Q: What is the target?

A: It is an SMP domain-containing protein from the Hypocreomycetidae fungi, or possibly one domain of it.

Q: The binder is a nanobody, and both chains are numbered sequentially, without an antibody scheme.

Target: MERDIPQKDELQARAMEGRPITQSEASTIAANESDMTGRGPIKGGTAATAQSIHDRQQHFLEKAGDIARKPIDEITKKDAAEVQSAEEHL

Starting nanobody: QVQLQESGGGLVQAGGSLRLSCTASGRTDSIYTMGWFRQAPGKDREFVAAIIWSVGYTDNAGSVKGRFTISRDNAKNTVYLQMNSLKPEDTAVYYCAANEGYYLKSASLYSYWGQGTQVTVSS

A model of the two together, with the target as the first chain:
Amino acid sequence: MERDIPQKDELQARAMEGRPITQSEASTIAANESDMTGRGPIKGGTAATAQSIHDRQQHFLEKAGDIARKPIDEITKKDAAEVQSAEEHL
Amino acid sequence: QVQLQESGGGLVQAGGSLRLSCTASGRTDSIYTMGWFRQAPGKDREFVAAIIWSVGYTDNAGSVKGRFTISRDNAKNTVYLQMNSLKPEDTAVYYCAANEGYYLKSASLYSYWGQGTQVTVSS
């Protein structure tokens, strides 16, 4: 019986819906894959996908937070473009 | 499992101001983005403003930029829409909405909706 690891398609659907994938979830998936393989996680597998989604979400939050903390007259066109780009990559 | 309750709507003369409130209850720890949408008679529902709860990042529709400000109260699970310089074109039912992700503008990605509050701006 396989362990309860979410499928890659399921993780991608969660990301398409904008739902968070936490670092704890990504690490749990990687640990489960390592247990199943007896080595490290599967390249290009579910754990790698979860980690990628989490990292993109964190990057967006960092850029959004940077702008939210700036006085409005200090927000540049580059700042706006960076947060827009990060949002599009979610 | 999340309930949203709007308040603050009403009748106001053009040029006036109004503040809408929306309080979230239930499983609010799952909410990452809250926003306001509006729908005028005979028109499609349109995005007004949204805020990402954790970082306070906001975005506004171009039609209300400079006049409307979305904000939040950390302690009360409440978002506000401050509406200044109101115009008759702002007349609509205003809906509070929330989602479990980081999408701000797309109504189809919002899972929770309030019942709506009427704002009427007279000339």
């Amino acid at each position: 019986m396989e362990r309860d690891i979410p499928q890659k398609d399921e993780l991608q659907a969660r990301a398409m819906e904008g739902r968070p994938i936490t670092q704890s979830e990504a690490s749990t998936i990687a640990a489960n894959e390592s247990d199943m393989t007896g080595r490290g996680p599967i390249k290009g597998g579910t754990a790698a996908t979860a980690q990628s989604i989490h990292d993109r979400q964190q990057h967006f939050l960092e850029k959004a937070g940077d702008i939210a903390r700036k006085p409005i007259d200090e927000i540049t066109k580059k700042d706006a473009a960076e947060v827009q780009s990060a949002e599009e990559h979610l | 499992q999340v309930q949203l309750q709007e308040s603050g709507g009403g009748l106001v003369q053009a040029g006036g101001s109004l503040r809408l409130s929306c309080t979230a209850s239930g499983r609010t720890d799952s909410i990452y983005t809250m926003g306001w949408f509006r729908q005028a008679p005979g028109k499609d529902r349109e995005f007004v403003a949204a805020i990402i709860w954790s970082v306070g990042y906001t975005d506004n529709a171009g039609s209300v930029k400079g006049r409307f400000t979305i904000s939040r109260d950390n302690a009360k699970n409440t978002v506000y829409l401050q509406m200044n310089s109101l115009k008759p074109e702002d007349t609509a039912v205003y809906y509070c909405a929330a989602n479990e992700g980081y999408y701000l503008k797309s109504a189809s990605l919002y899972s929770y909706w309030g019942q709506g509050t009427q704002v009427t701006v007279s000339s």

Where do they meet?

A: The target site includes Ala15 to Pro20, a helical stretch from Gln57 to Ala68, and Val83, Glu87 and Leu90. All structures and binding effects here are model predictions, not laboratory measurements. Each candidate is compared with the parent sequence, the best so far, and its changes are kept only if it does better.

Q: What do the binder changes Gly56Asn in CDR2 and Leu104Asn in CDR3 do? Gly56 grazes target Ala68, and Leu104 grazes Phe60 and Glu87.

A: Computed binding goes down, with no reliable binding pose. Even light contacts may matter, perhaps through glycine's flexibility or leucine's nonpolar surface.

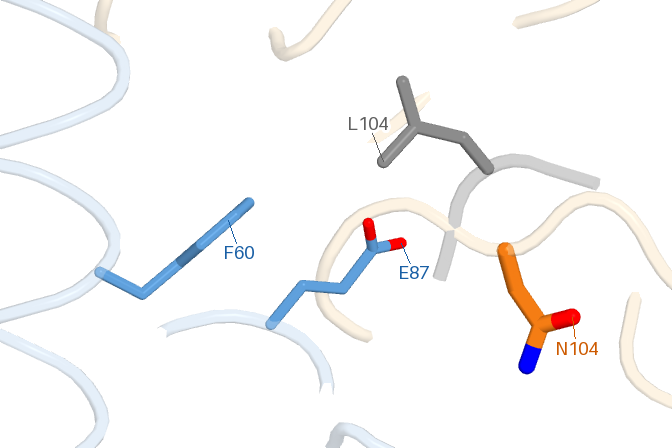
Leu104Asn near target Phe60 and Glu87, with the old side chain gray, the new one orange and target residues blue. In every panel, a dashed line is a polar contact in that particular model; some don't hold up in repeat predictions, and the text doesn't count them.

Q: What about Tyr57Pro with Leu104Thr? Tyr57, in CDR2, rests against target Ala64, Ile67 and Val83.

A: There is a large drop in computed binding, and the placement is uncertain. Proline restricts the backbone and removes a ring from a nonpolar patch, though Thr104 may share the blame.

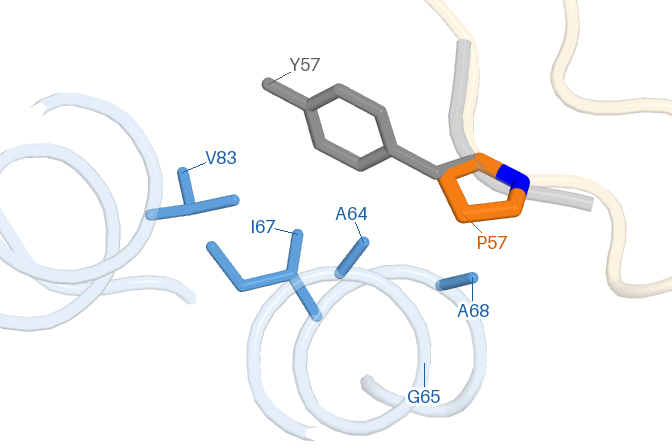
Tyr57Pro overlaid on the parent's pose, near target Ala64, Ile67 and Val83.

Q: And Tyr102Arg with Leu109Val, both in CDR3? Tyr102 makes a backbone-to-backbone hydrogen bond with target Gly18 and contacts Pro20, Gln57, Phe60 and Leu61. Leu109 lies against Glu17.

A: Computed binding goes far down, leaving no trustworthy pose. A charge probably suits those mostly nonpolar neighbors poorly, and valine may fall short of Glu17.

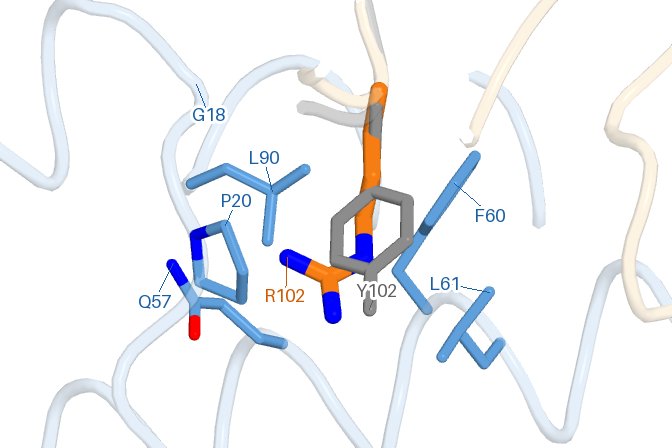
Tyr102Arg among target Gly18, Pro20, Phe60 and Leu61.

Q: How does Gly101Pro with Leu109Phe fare? Gly101, in CDR3, skims target Gly18, Arg19 and Pro20, while Leu109 meets Glu17.

A: This pair sends computed binding sharply down, and the complex is unresolved. Proline could distort the backbone beside the hydrogen bond to Gly18, or phenylalanine could be too bulky.

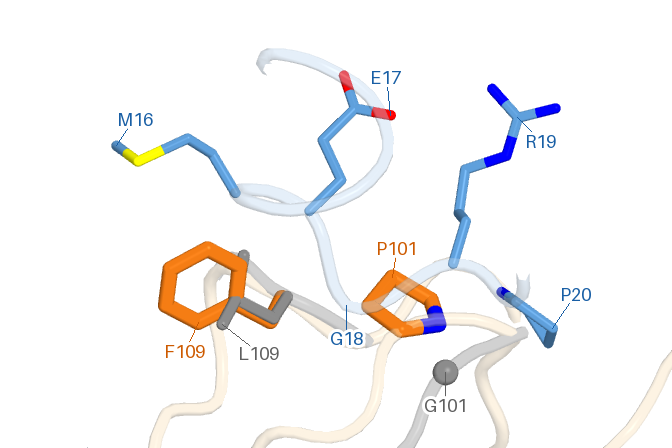
Gly101Pro and Leu109Phe overlaid on the parent's pose, along target Met16 to Pro20.

Q: What of Tyr102Ser with Tyr103Phe? Tyr102 reaches target Pro20, Phe60 and Leu61, and its CDR3 neighbor Tyr103 lies on Gly18.

A: Computed binding goes down, without a dependable pose. Serine probably leaves the space by Phe60 and Leu61 unfilled, but the effect of Phe103 cannot be separated out.

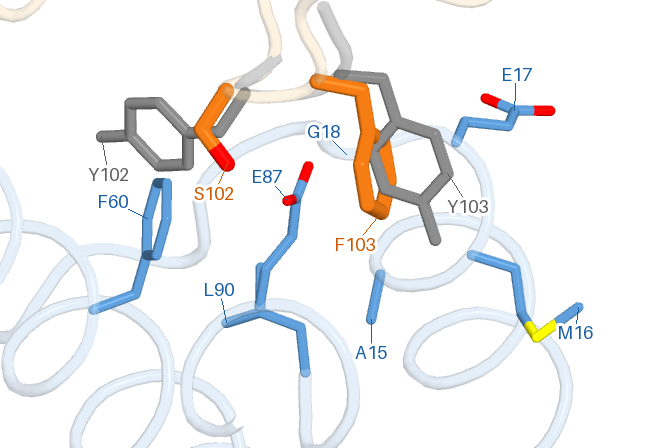
Tyr102Ser and Tyr103Phe near target Glu17, Gly18 and Phe60.

Q: What happens with Gly56Ile and Tyr57Phe, where the old residues brush target Ala68 and cover Ala64, Ile67 and Val83?

A: Down goes computed binding, by a wide margin, and no clear pose emerges. The ring survives, so the cause may be the missing hydroxyl or a branched side chain crowding position 56.

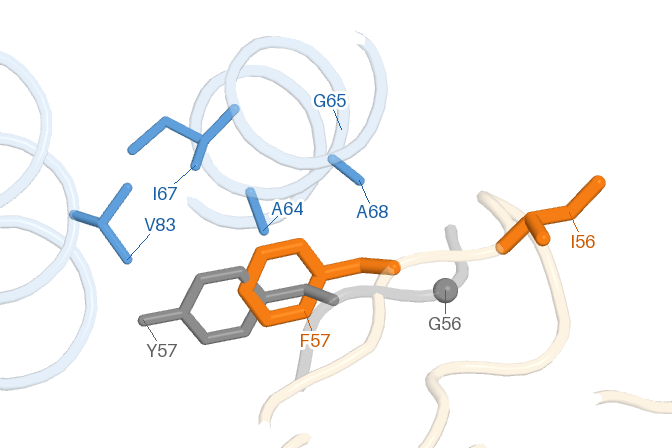
Gly56Ile and Tyr57Phe near target Ala64, Ile67, Ala68 and Val83.

Q: And Tyr57Glu with Tyr103Phe? The first tyrosine sits on target Ala64, Ile67 and Val83, the second on Gly18.

A: Computed binding falls steeply, with the docking uncertain. Glutamate is the likelier cause, since covering a nonpolar patch with a charge is costly.

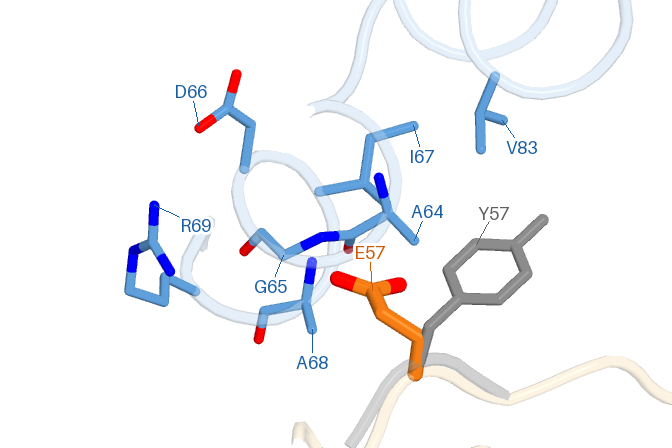
Tyr57Glu overlaid on the parent's pose, near target Ala64, Ile67 and Val83.

Q: What about Tyr32Val with Tyr102Met? Tyr32, in CDR1, leans on target Pro20, which Tyr102 also contacts along with Gln57, Phe60 and Leu61.

A: Computed binding goes up greatly, and this becomes the parent sequence. Val32 still meets Pro20. Met102 keeps the hydrogen bond and the tyrosine's contacts, adding packing against Gly18 and Leu90. Binder Ile52 gains Leu61, and Tyr103 gains Leu90. A smaller residue and a flexible one may let the loops settle closer, though neither earns the credit alone.

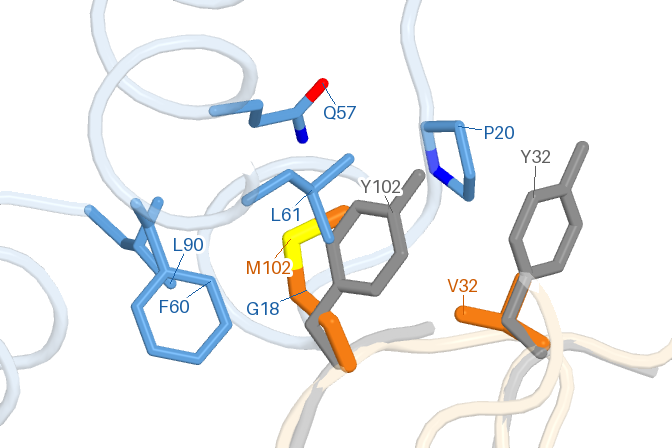
Tyr32Val and Tyr102Met near target Pro20, Phe60, Leu61 and Leu90.

Q: How do Ile52Pro, Gly101Asn, Tyr103Lys and Leu109Val do together? Ile52, in CDR2, contacts target Phe60 and Leu61, and Gly101 skims Glu17 to Arg19. Tyr103 meets Glu17, Gly18, Glu87 and Leu90, and Leu109 meets Glu17.

A: Computed binding goes a long way down, with no credible pose. Lysine might seem suited to the glutamates, but any such benefit is apparently outweighed, perhaps by lost packing in both loops.

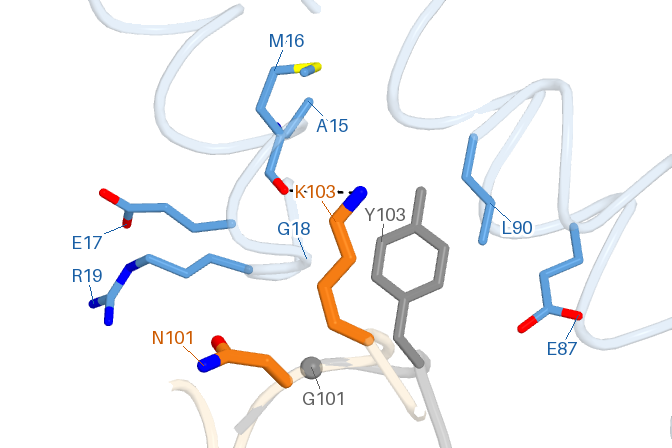
Gly101Asn and Tyr103Lys near target Glu17, Gly18, Glu87 and Leu90.

Q: And Val32Ala, Tyr57Ser, Tyr103Val and Leu109Val? The old residues touch, respectively, target Pro20, the Ile67 patch, the surface from Gly18 to Leu90, and Glu17.

A: The loss in computed binding is large, and the arrangement is unclear. Every change shrinks a contacting side chain, probably leaving gaps across the interface.

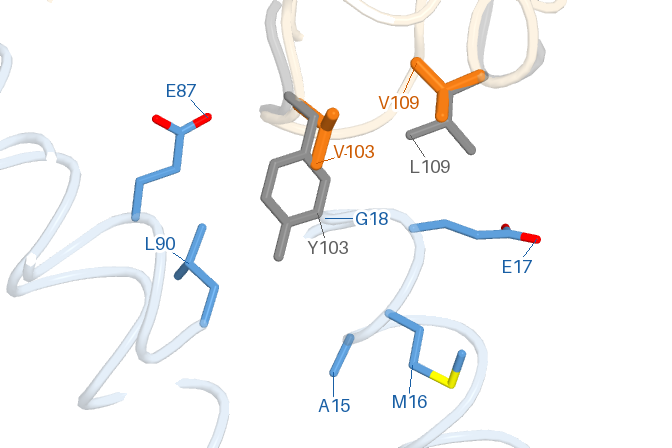
Tyr103Val and Leu109Val overlaid on the parent's pose, near target Glu17, Gly18 and Leu90.

Q: What comes of Val55Tyr with Tyr103His? Val55, in CDR2, sits against target Ala64 and Gly65, and Tyr103 against Glu17, Gly18, Glu87 and Leu90.

A: Computed binding goes down heavily, and no pose is convincing. Tyrosine may be too big so close to the helix, and histidine offers Leu90 a smaller, more polar ring.

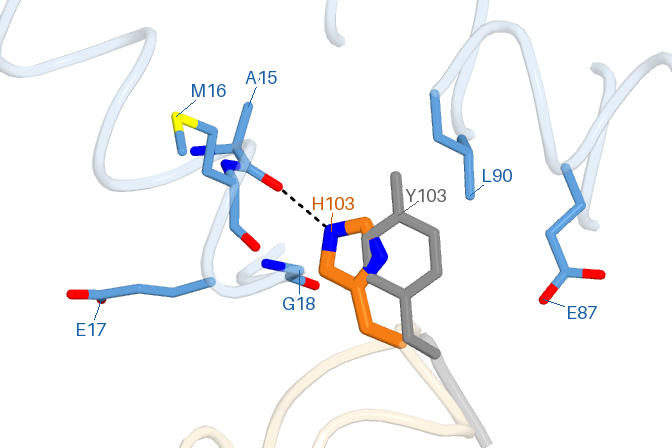
Tyr103His near target Glu17, Gly18, Glu87 and Leu90.

Q: What about Met102Tyr with Tyr103Phe? Met102 spans target Gly18, Pro20, Gln57, Phe60, Leu61 and Leu90, with Tyr103 also reaching Leu90.

A: Computed binding goes up, giving a new parent sequence. Tyr102 keeps the hydrogen bond but gives up packing on Gly18 and Leu90. Phe103 contacts Met16, Glu17, Gly18 and Leu90, and binder Val55 takes over Leu61 from Ile52. A fully nonpolar ring may suit Met16 and Leu90, which would point to its partner changes as the trouble in earlier Phe103 candidates.

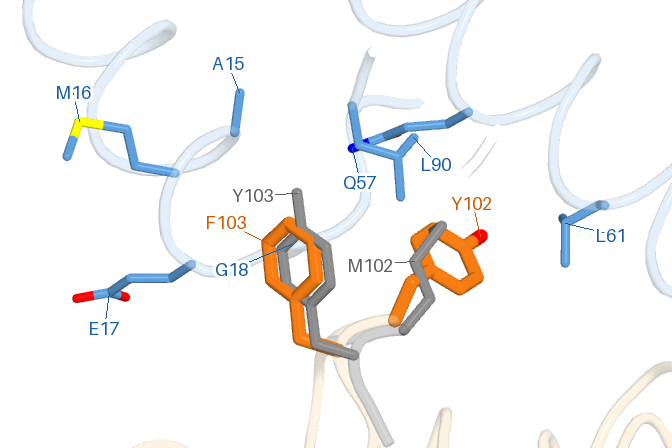
Met102Tyr and Tyr103Phe near target Met16, Gly18, Leu61 and Leu90.

Q: And Tyr102Phe with Leu104Phe? Tyr102 contacts target Pro20, Gln57, Phe60 and Leu61, while Leu104 just brushes Glu87.

A: Computed binding drops markedly, and the pose is unreliable. Methionine works at 102 without a hydroxyl, so crowding by Phe104 is a plausible, unproven explanation.

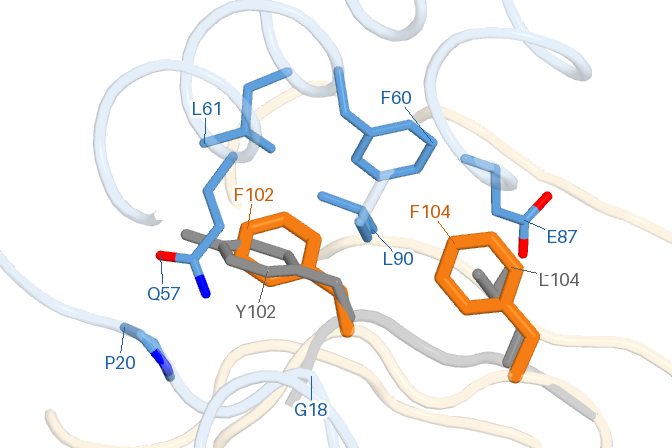
Tyr102Phe and Leu104Phe overlaid on the parent's pose, near target Phe60, Leu61 and Glu87.

Q: What do Glu100Arg, Tyr102Met, Lys105Arg and Ala107Leu do in CDR3? Glu100 grazes target Arg19 and Pro20, Tyr102 sits by Phe60 and Leu61, and the other two make no lasting contact.

A: Up goes computed binding, and all four enter the parent sequence. Met102 regains packing on Gly18 and Leu90, and Leu61 passes back from binder Val55 to Ile52. Arg100 lies against target Arg19 despite their like charges, while Arg105 and Leu107 still have no stable contact. Extra packing may outweigh the repulsion, but the contacts do not settle which change helps.

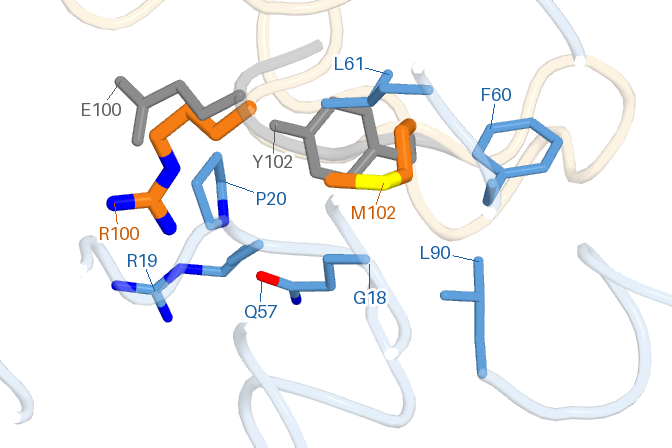
Glu100Arg and Tyr102Met near target Arg19, Phe60, Leu61 and Leu90.

Q: How about Ile52Lys, Ser54Tyr, Arg100Gln and Met102Ser? Ile52 and Met102 share target Phe60 and Leu61, Arg100 meets Arg19, and Ser54 in CDR2 has no regular partner.

A: Computed binding goes far down, with no settled pose. Putting charged and small polar side chains at 52 and 102 probably strips Phe60 and Leu61 of their nonpolar cover.

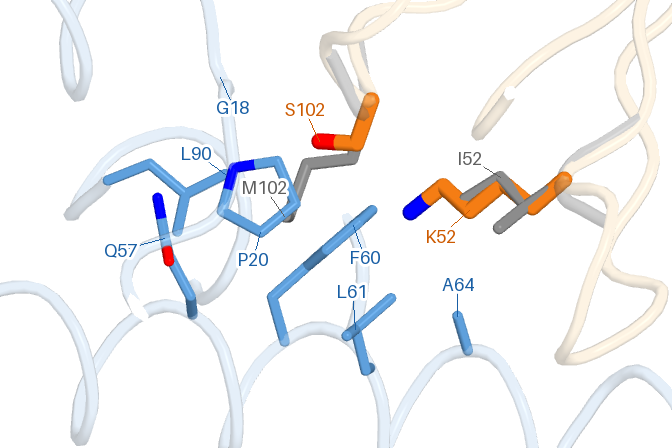
Ile52Lys and Met102Ser overlaid on the parent's pose, near target Phe60 and Leu61.

Q: And Val55Leu with Tyr57Phe? Val55 touches target Gly65, and Tyr57 covers Ala64, Ile67 and Val83.

A: Modest as the changes look, computed binding goes down sharply and the placement is doubtful. Leucine may crowd the helix, or the tyrosine hydroxyl may matter in a way the contacts do not show.

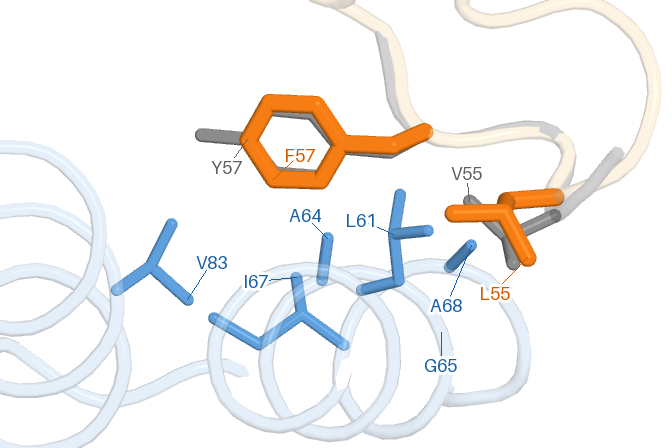
Val55Leu and Tyr57Phe overlaid on the parent's pose, near target Ala64, Gly65 and Ile67.

Q: What about Tyr57Gly with Phe103Tyr? Tyr57 lies on the same patch, and Phe103 on target Met16, Glu17, Gly18, Glu87 and Leu90.

A: A large fall in computed binding follows, with no reliable pose. Earlier parents accommodate Tyr103, so losing the whole side chain at 57 is the likelier cause.

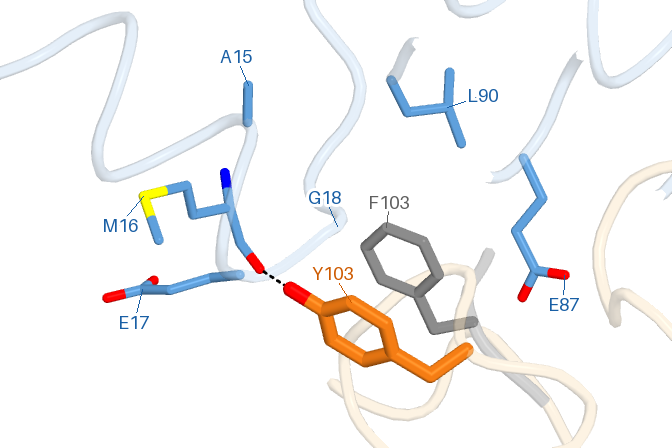
Phe103Tyr near target Met16, Glu17, Gly18 and Leu90.

Q: Which design is best overall?

A: It is the one carrying Tyr32Val, Glu100Arg, Tyr102Met, Tyr103Phe, Lys105Arg and Ala107Leu. Its computed binding is far above the start, and its interface is confidently predicted.

Final nanobody: QVQLQESGGGLVQAGGSLRLSCTASGRTDSIVTMGWFRQAPGKDREFVAAIIWSVGYTDNAGSVKGRFTISRDNAKNTVYLQMNSLKPEDTAVYYCAANRGMFLRSLSLYSYWGQGTQVTVSS

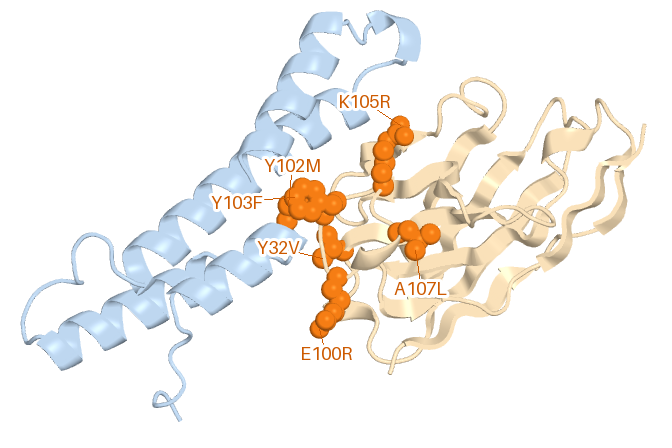
The final complex, with the target pale blue, the binder pale orange and side chains that differ from the start as orange spheres.

Q: What does this target want from a binder?

A: The predictions favor broad, mostly nonpolar packing from CDR3 and CDR2. Binder position 102 is central, bonding through its backbone to target Gly18 while methionine or tyrosine covers Pro20, Phe60 and Leu61. Position 103 suits phenylalanine or tyrosine, with phenylalanine reaching both Met16 and Leu90. Tyr57 covers Ala64, Ile67 and Val83, and every candidate replacing it does much worse.

Around these, they favor binder Val32 on target Pro20, Ile52 on Phe60 and Leu61, compact Val55 on Gly65, and Leu109 on Glu17, while Arg100 is tolerated beside Arg19. They also favor keeping binder Gly56, Gly101 and Leu104. Because changes always come in groups, the cautions are inferences: avoid charged or tiny side chains at 52, 57 and 102, prolines in the contacting loops, and extra bulk against the target helix.